Engineer: The target is a nuclear transport factor 2 family protein from Flavobacteriaceae.

Target sequence: MKKITLLLVLIFAFSSYSQDSKITNEQKIKHVIHQFFESLEKKDAALMQKTTMDEAQIWRRYNNKKPIEMDMRFSKDDLPKMQALPDVKEVALQFEISLGNGIATAWVPYEFWVEDKFSHCGVDAFTLFEVDGKWKIISAAYTVEKQKCKRLTRKK

Starting binder: HRYAGMSPEEREKARRELLKDMEDALENFIEEMQELLEEGEEAAREGNKEALEEVIEDIEDAIEEYVAFMARLIEDLALL

In silico complex, binder last:
């Protein structure tokens, strides 16, 4: 009886600790993604570098073009160009985050504004690693839409 | 304005790109309308009132987005 009771308490405590850890990591991941968006708005290369792995890859798919166009760049190659950008703002519409042990993905429908005018929308698909207790973006793939924007967050 | 300082050649290239964007936007809008009309026909055939109302909202949104996007392209074209 006493050993069974102790075992049940340990199982319950472990389950509670595991759930609390997951919620905390989800909040950290949202914060890292918000910091990445903030780096664009403020043209803050140090903040962008802090939120990304050095070899982070950024894939872009122009869904608005016919034929479809795609390219890739490294996030670090954006750093020296940031001060020359126009005033921009990226706004997350929602977050869908999946957590694993030291890895996460985030599905983030977004709007992008240039000089206070709507430019485009799309979805950011982020992959993140936990590195020394901090989450960092290791890759992003995103779409560019000029149409179908209000339906990005609609359940099907 | 945003095109001030462009050479004649730069303006001509920007004009060609803008016209291509307008063409692509029209083609994308036509495809979207075809998809939505097909969804609406299926919803009506099934008697699914909730799905039909959602399709109508999507059509309204698509028209609004297309008109706004095209208006911005036309404004830019007038400056070139």
């Amino acid at each position: 009886m006493k050993k069974i009771t102790l075992l049940l308490v340990l199982i319950f405590a472990f389950s509670s600790y595991s759930q609390d850890s997951k919620i905390t990591n989800e909040q950290k991941i949202k914060h890292v993604i918000h910091q990445f968006f903030e780096s664009l708005e403020k043209k803050d290369a140090a903040l962008m570098q802090k939120t990304t792995m050095d070899e982070a890859q950024i894939w872009r798919r122009y869904n608005n073009k016919k034929p479809i166009e795609m390219d890739m760049r490294f996030s670090k190659d954006d750093l020296p160009k940031m001060q020359a950008l126009p005033d921009v703002k990226e706004v997350a519409l929602q977050f869908e985050i999946s957590l694993g042990n030291g890895i996460a993905t985030a599905w983030v429908p977004y709007e992008f504004w240039v000089e206070d005018k709507f430019s485009h929308c799309g979805v950011d698909a982020f992959t993140l690693f936990e590195v020394d207790g901090k989450w960092k973006i290791i890759s992003a793939a995103y779409t560019v839409e000029k149409q179908k924007c209000k339906r990005l967050t609609r359940k099907k | 304005h945003r095109y001030a300082g462009m050479s004649p050649e730069e303006r001509e290239k920007a004009r060609r790109e803008l016209l291509k964007d307008m063409e692509d936007a029209l083609e994308n809008f036509i495809e979207e309308m075809q998809e939505l009309l097909e969804e609406g026909e299926e919803a009506a055939r099934e008697g699914n009132k909730e799905a039909l109302e959602e399709v109508i909202e999507d059509i309204e949104d698509a028209i609004e987005e297309y008109v706004a996007f095209m208006a911005r392209l036309i404004e830019d074209l007038a400056l070139l």

Analyst: Every structure and binding effect discussed here is predicted rather than measured.

Engineer: The first step makes E27A and D61E in the binder. What happens?

Analyst: E27 rests against target K66, while D61 touches target K150 and forms a salt bridge with R154. Predicted binding is weaker. Both replacements keep those contacts, and elsewhere binder E39 pairs with target R151 as E32 loses its packing there. Nothing clearly explains the decline.

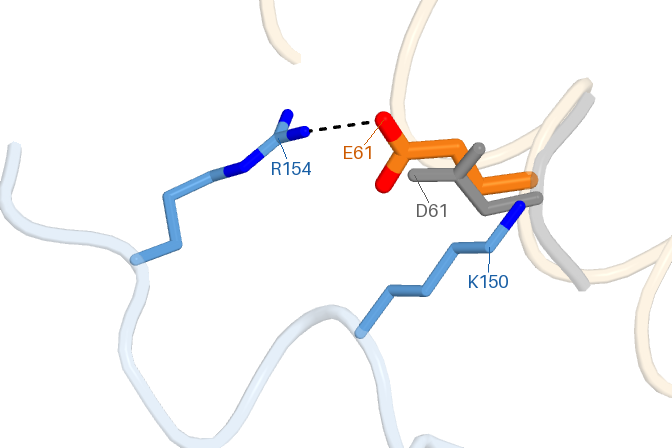
D61E beside target K150 and R154, with the old side chain gray, the new one orange and target residues blue. In every panel, a dashed line is a polar contact in that particular model; the description keeps to bonds found in a majority of the models.

Engineer: What about L36W, E54D, F69D and R72Y?

Analyst: E54 lies against target R154 and F69 against K146, while L36 and R72 graze target R151 and F118, respectively. Predicted affinity decreases sharply, and no reliable binding arrangement emerges. Added bulk or the lost aromatic packing could be responsible.

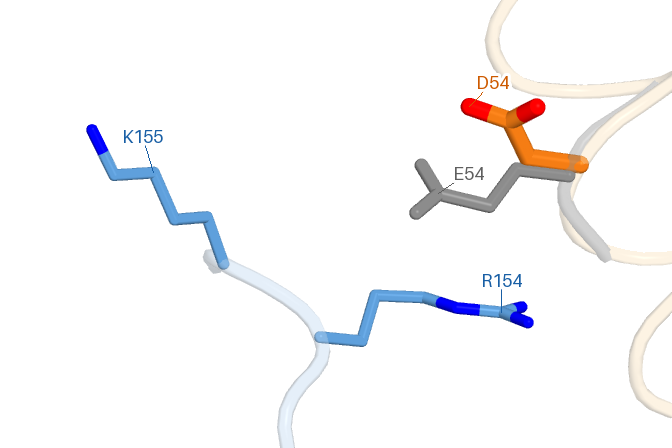
E54D overlaid on the earlier pose, with target R154 and K155.

Engineer: And N28I with F69Y?

Analyst: N28 hydrogen-bonds to target K66 and the N64 backbone; F69 leans on target K146. The modelled interaction gets stronger, making this the running best. I28 trades hydrogen bonds for packing against target N64, K66 and Q147, and Y69 reaches both K146 and Q147. Broader packing may help, though neither mutation is isolated. The E39 and E32 shifts from the first step recur, so they cannot explain both results.

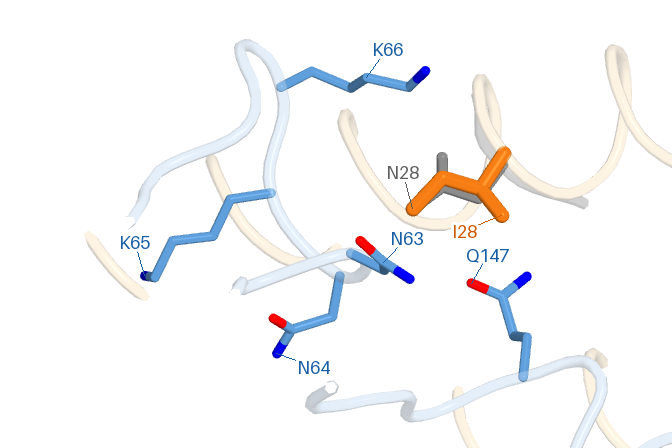
N28I among target N63, N64, K65, K66 and Q147.

Engineer: How does that design take E54I and E65D?

Analyst: E54 now has no lasting contact, whereas E65 hydrogen-bonds to the backbone of target K148, C149 and K150. The pair is predicted to destabilize the complex. I54 gains no partner, and D65 keeps only the C149 and K150 bonds. Aspartate may be too short to span all three, though I54 could contribute.

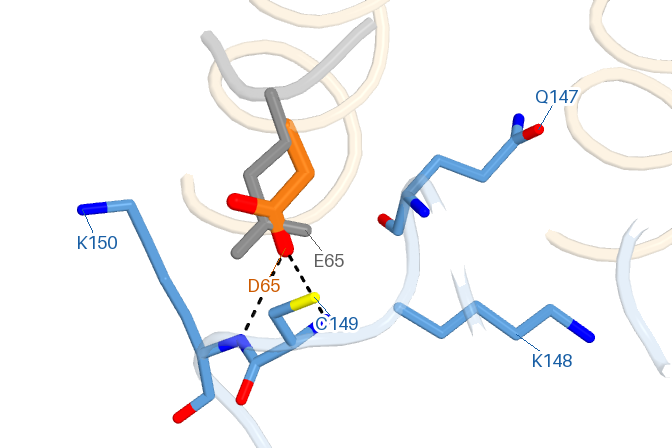
E65D alongside target Q147, K148, C149 and K150.

Engineer: Suppose E54D comes alone.

Analyst: From the same loosely engaged E54, predicted affinity decreases. D54 only brushes target R154, and binder D58 stops packing against R151. Aspartate's poorer helix propensity might unsettle this part of the second helix.

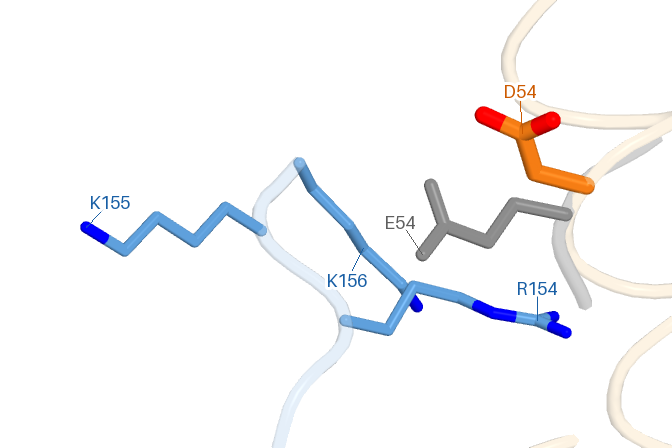
E54D near target R154, K155 and K156.

Engineer: What does E32D do on the first helix?

Analyst: E32 sits against target K148 and pairs with R151. This mutation is predicted to stabilize the complex and joins the running best. D32 keeps both contacts, while binder E39 and D58 lose salt bridges to R151. The shorter acid may fit better, but the contacts don't establish why.

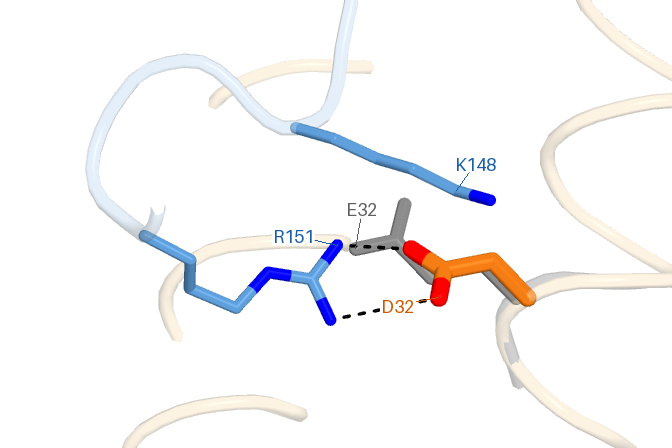
E32D with target K148 and R151.

Engineer: Next come E57L and Y66E.

Analyst: E57 forms a salt bridge with target R154, and binder Y66 skims target Q147. The modelled interaction gets weaker. Leucine cannot pair with the arginine, and although E66 hydrogen-bonds to Q147, binder Y69 loses its contact there. Those losses plausibly outweigh the new bond.

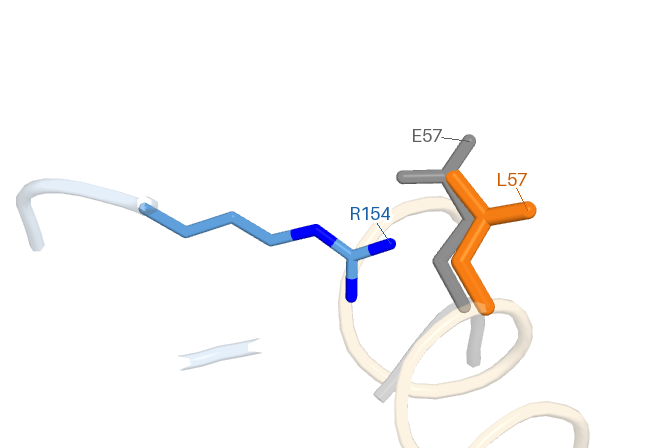
E57L next to target R154.

Engineer: Does E38Q matter?

Analyst: E38 has no persistent partner on the target. Predicted binding is essentially unchanged, and the running best stays. Q38 finds no partner either, suggesting this charge is dispensable.

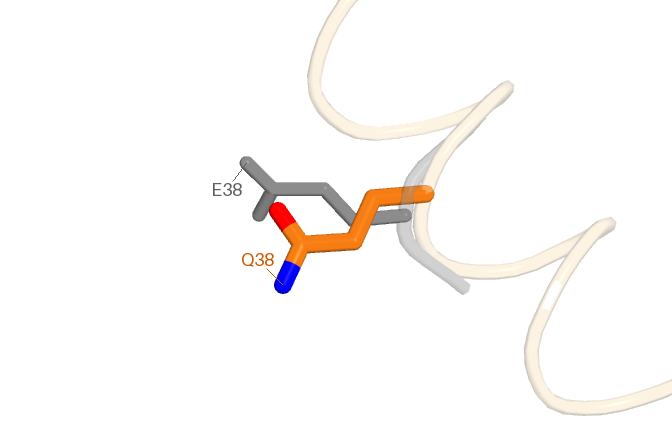
E38Q, with no target residue close enough to draw.

Engineer: How about D58W with D61E?

Analyst: D58 touches target R151 and pairs with R154 and K156; D61 meets K150 and R154. Predicted binding is weaker. E61 keeps those contacts, while W58 lies against both arginines but forms no salt bridges. This basic patch probably prefers an acid, although D61E also appeared in the weakened first step.

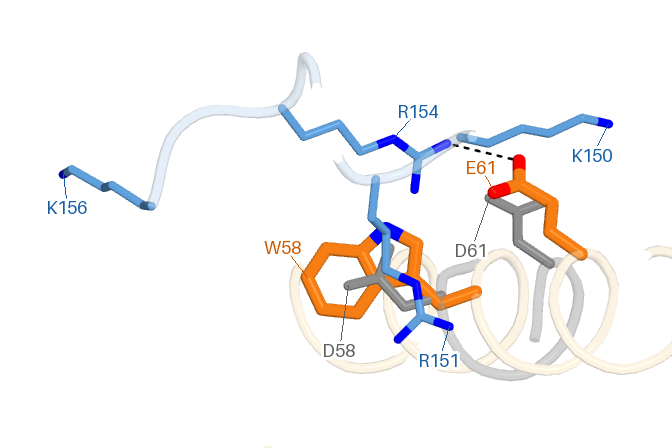
D58W and D61E with target K150, R151, R154 and K156.

Engineer: And A62G?

Analyst: A62 makes only glancing contact with target R151. Predicted affinity holds about level, so the mutation is not kept. G62 is similarly marginal, so the methyl group seems to contribute little.

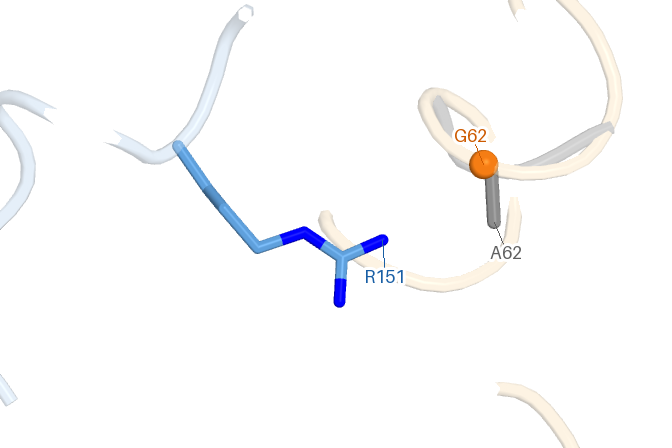
A62G near target R151.

Engineer: What follows from K20E and E31F?

Analyst: K20 hydrogen-bonds to the backbone of target K66, and E31 pairs with its charged tip. The modelled interaction gets much weaker, leaving no trustworthy pose. Glutamate cannot donate lysine's hydrogen bond and phenylalanine cannot form a salt bridge, so both holds on K66 probably go.

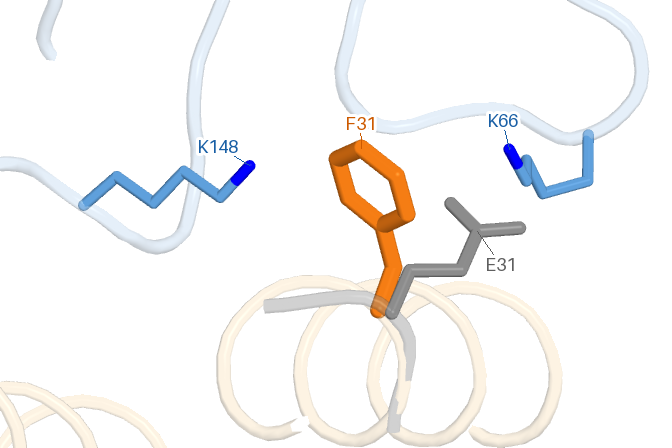
E31F overlaid on the earlier pose, with target K66 and K148.

Engineer: Take D24E, E31P, D58T and E64K together.

Analyst: D24 contacts target K65 and K66. E31 pairs with target K66, D58 with R154 and K156, and E64 with K150. The set is predicted to destabilize the complex severely, and the binder cannot be placed with confidence. Three acids disappear, proline may disrupt the first helix, and binder K64 could repel K150, but their effects cannot be separated.

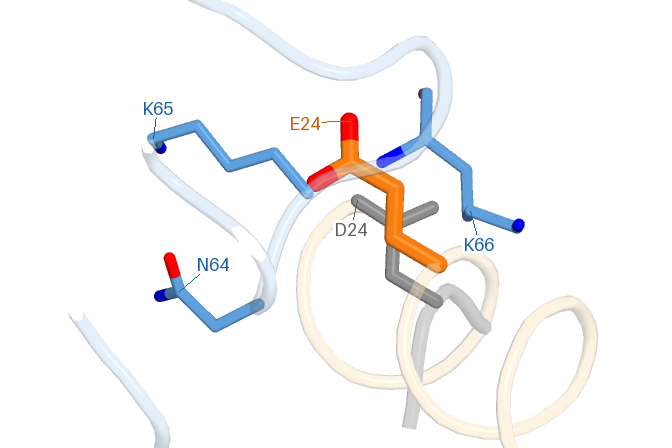
D24E overlaid on the earlier pose, with target N64, K65 and K66.

Engineer: What about E65V and R72W?

Analyst: E65 grips the target backbone from K148 to K150, while R72 hardly reaches target F118. Predicted affinity falls steeply, with no dependable pose. Valine's side chain cannot hydrogen-bond, which is a likely cause, though the bulky tryptophan may also interfere.

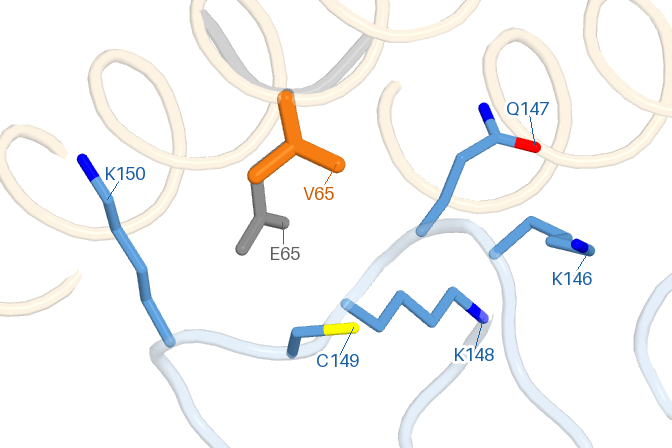
E65V overlaid on the earlier pose, with target K146 through K150.

Engineer: Now consider L19F, E38Q, A62G and R72S.

Analyst: L19 and E38 lack steady target contacts; A62 just brushes target R151, and R72 likewise F118. Predicted binding is stronger, and all four enter the running best. No new contact explains it, and S72 gives up the faint F118 contact. Since E38Q and A62G were each neutral alone, the gain presumably involves L19F, R72S or the combination.

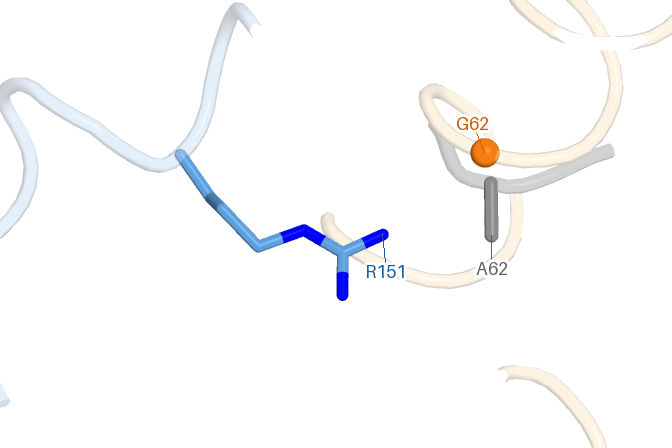
A62G beside target R151.

Engineer: From there, what do A25Q and D61Q do?

Analyst: The backbone of A25 hydrogen-bonds to target Q147, while D61 touches K150 and pairs with R154. The modelled interaction gets weaker. Q25 adds hydrogen bonds to target N64 and Q147, but binder I28 loses Q147. Both Q61 and binder E57 lack their former R154 salt bridges, although E54 gains one. The net loss of charge pairing may outweigh the added bonds.

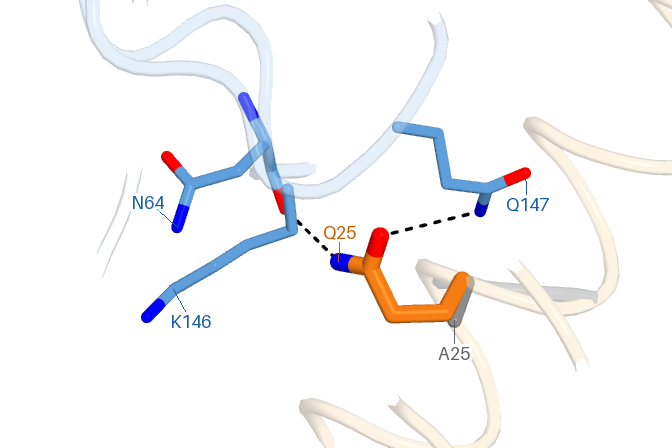
A25Q with target N64, K146 and Q147.

Engineer: And K20I, I28L, E57K and Y66M?

Analyst: K20 bonds to the backbone of target K66, and I28 nestles against target N64, K66 and Q147. E57 pairs with R154, and binder Y66 grazes Q147. Predicted affinity decreases. I20 loses the bond, and both L28 and binder Y69 lose Q147, although M66 now packs there. K57 brings positive charge close to R154, so repulsion probably adds to those losses.

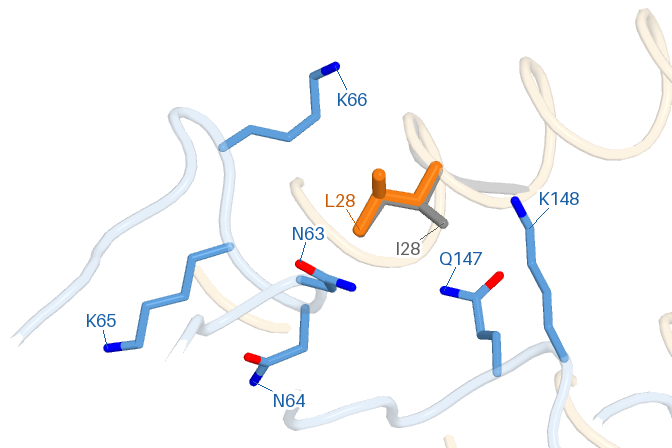
I28L among target N63 through K66, Q147 and K148.

Engineer: What happens with D32E and Y69L?

Analyst: D32 contacts target K148 and pairs with R151; Y69 rests on K146 and Q147. Together they are predicted to destabilize the complex. Both replacements keep their partners, and E32 adds packing on R151, while binder E65 loses packing on K150. The result agrees with the earlier preference for D32, though losing the aromatic ring may matter too.

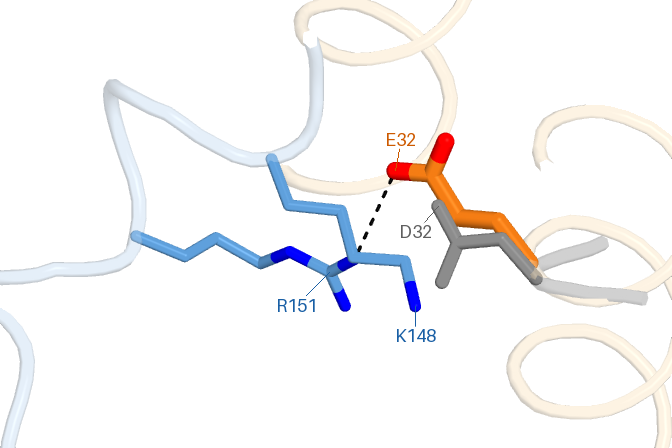
D32E with target K148 and R151.

Engineer: Which design is best overall?

Analyst: The one carrying L19F, N28I, E32D, E38Q, A62G, F69Y and R72S. Its predicted binding is far stronger than the starting binder's, and its interface is confidently modelled.

Final binder: HRYAGMSPEEREKARRELFKDMEDALEIFIEDMQELLQEGEEAAREGNKEALEEVIEDIEDGIEEYVAYMASLIEDLALL

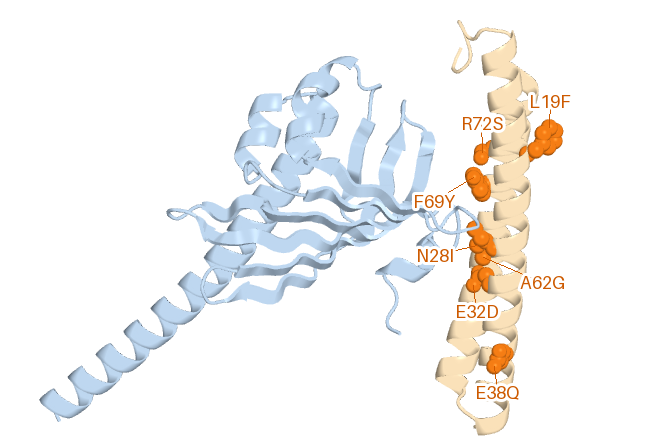
The final complex, with the target pale blue, the binder pale orange and side chains that differ from the start as orange spheres.

Engineer: So what does this target want from a binder?

Analyst: The predictions favor acidic helices facing its lysines and arginines. On the first helix, K20, D24, E27 and E31 hold target K66, and a short acid at 32 meets K148 and R151. On the second, E57, D58 and D61 surround target R154, E64 pairs with K150, and E65 has the reach to bond along the K148 to K150 backbone. Isoleucine at 28 and tyrosine at 69, favored as a pair, supply packing around target Q147.

Binder positions 38 and 62 tolerate the mutations tried, whereas 54 prefers glutamate to aspartate despite little contact. The predictions argue against neutralizing or reversing the interface acids, shortening E65, or placing proline mid-helix, though that evidence comes from combined mutations.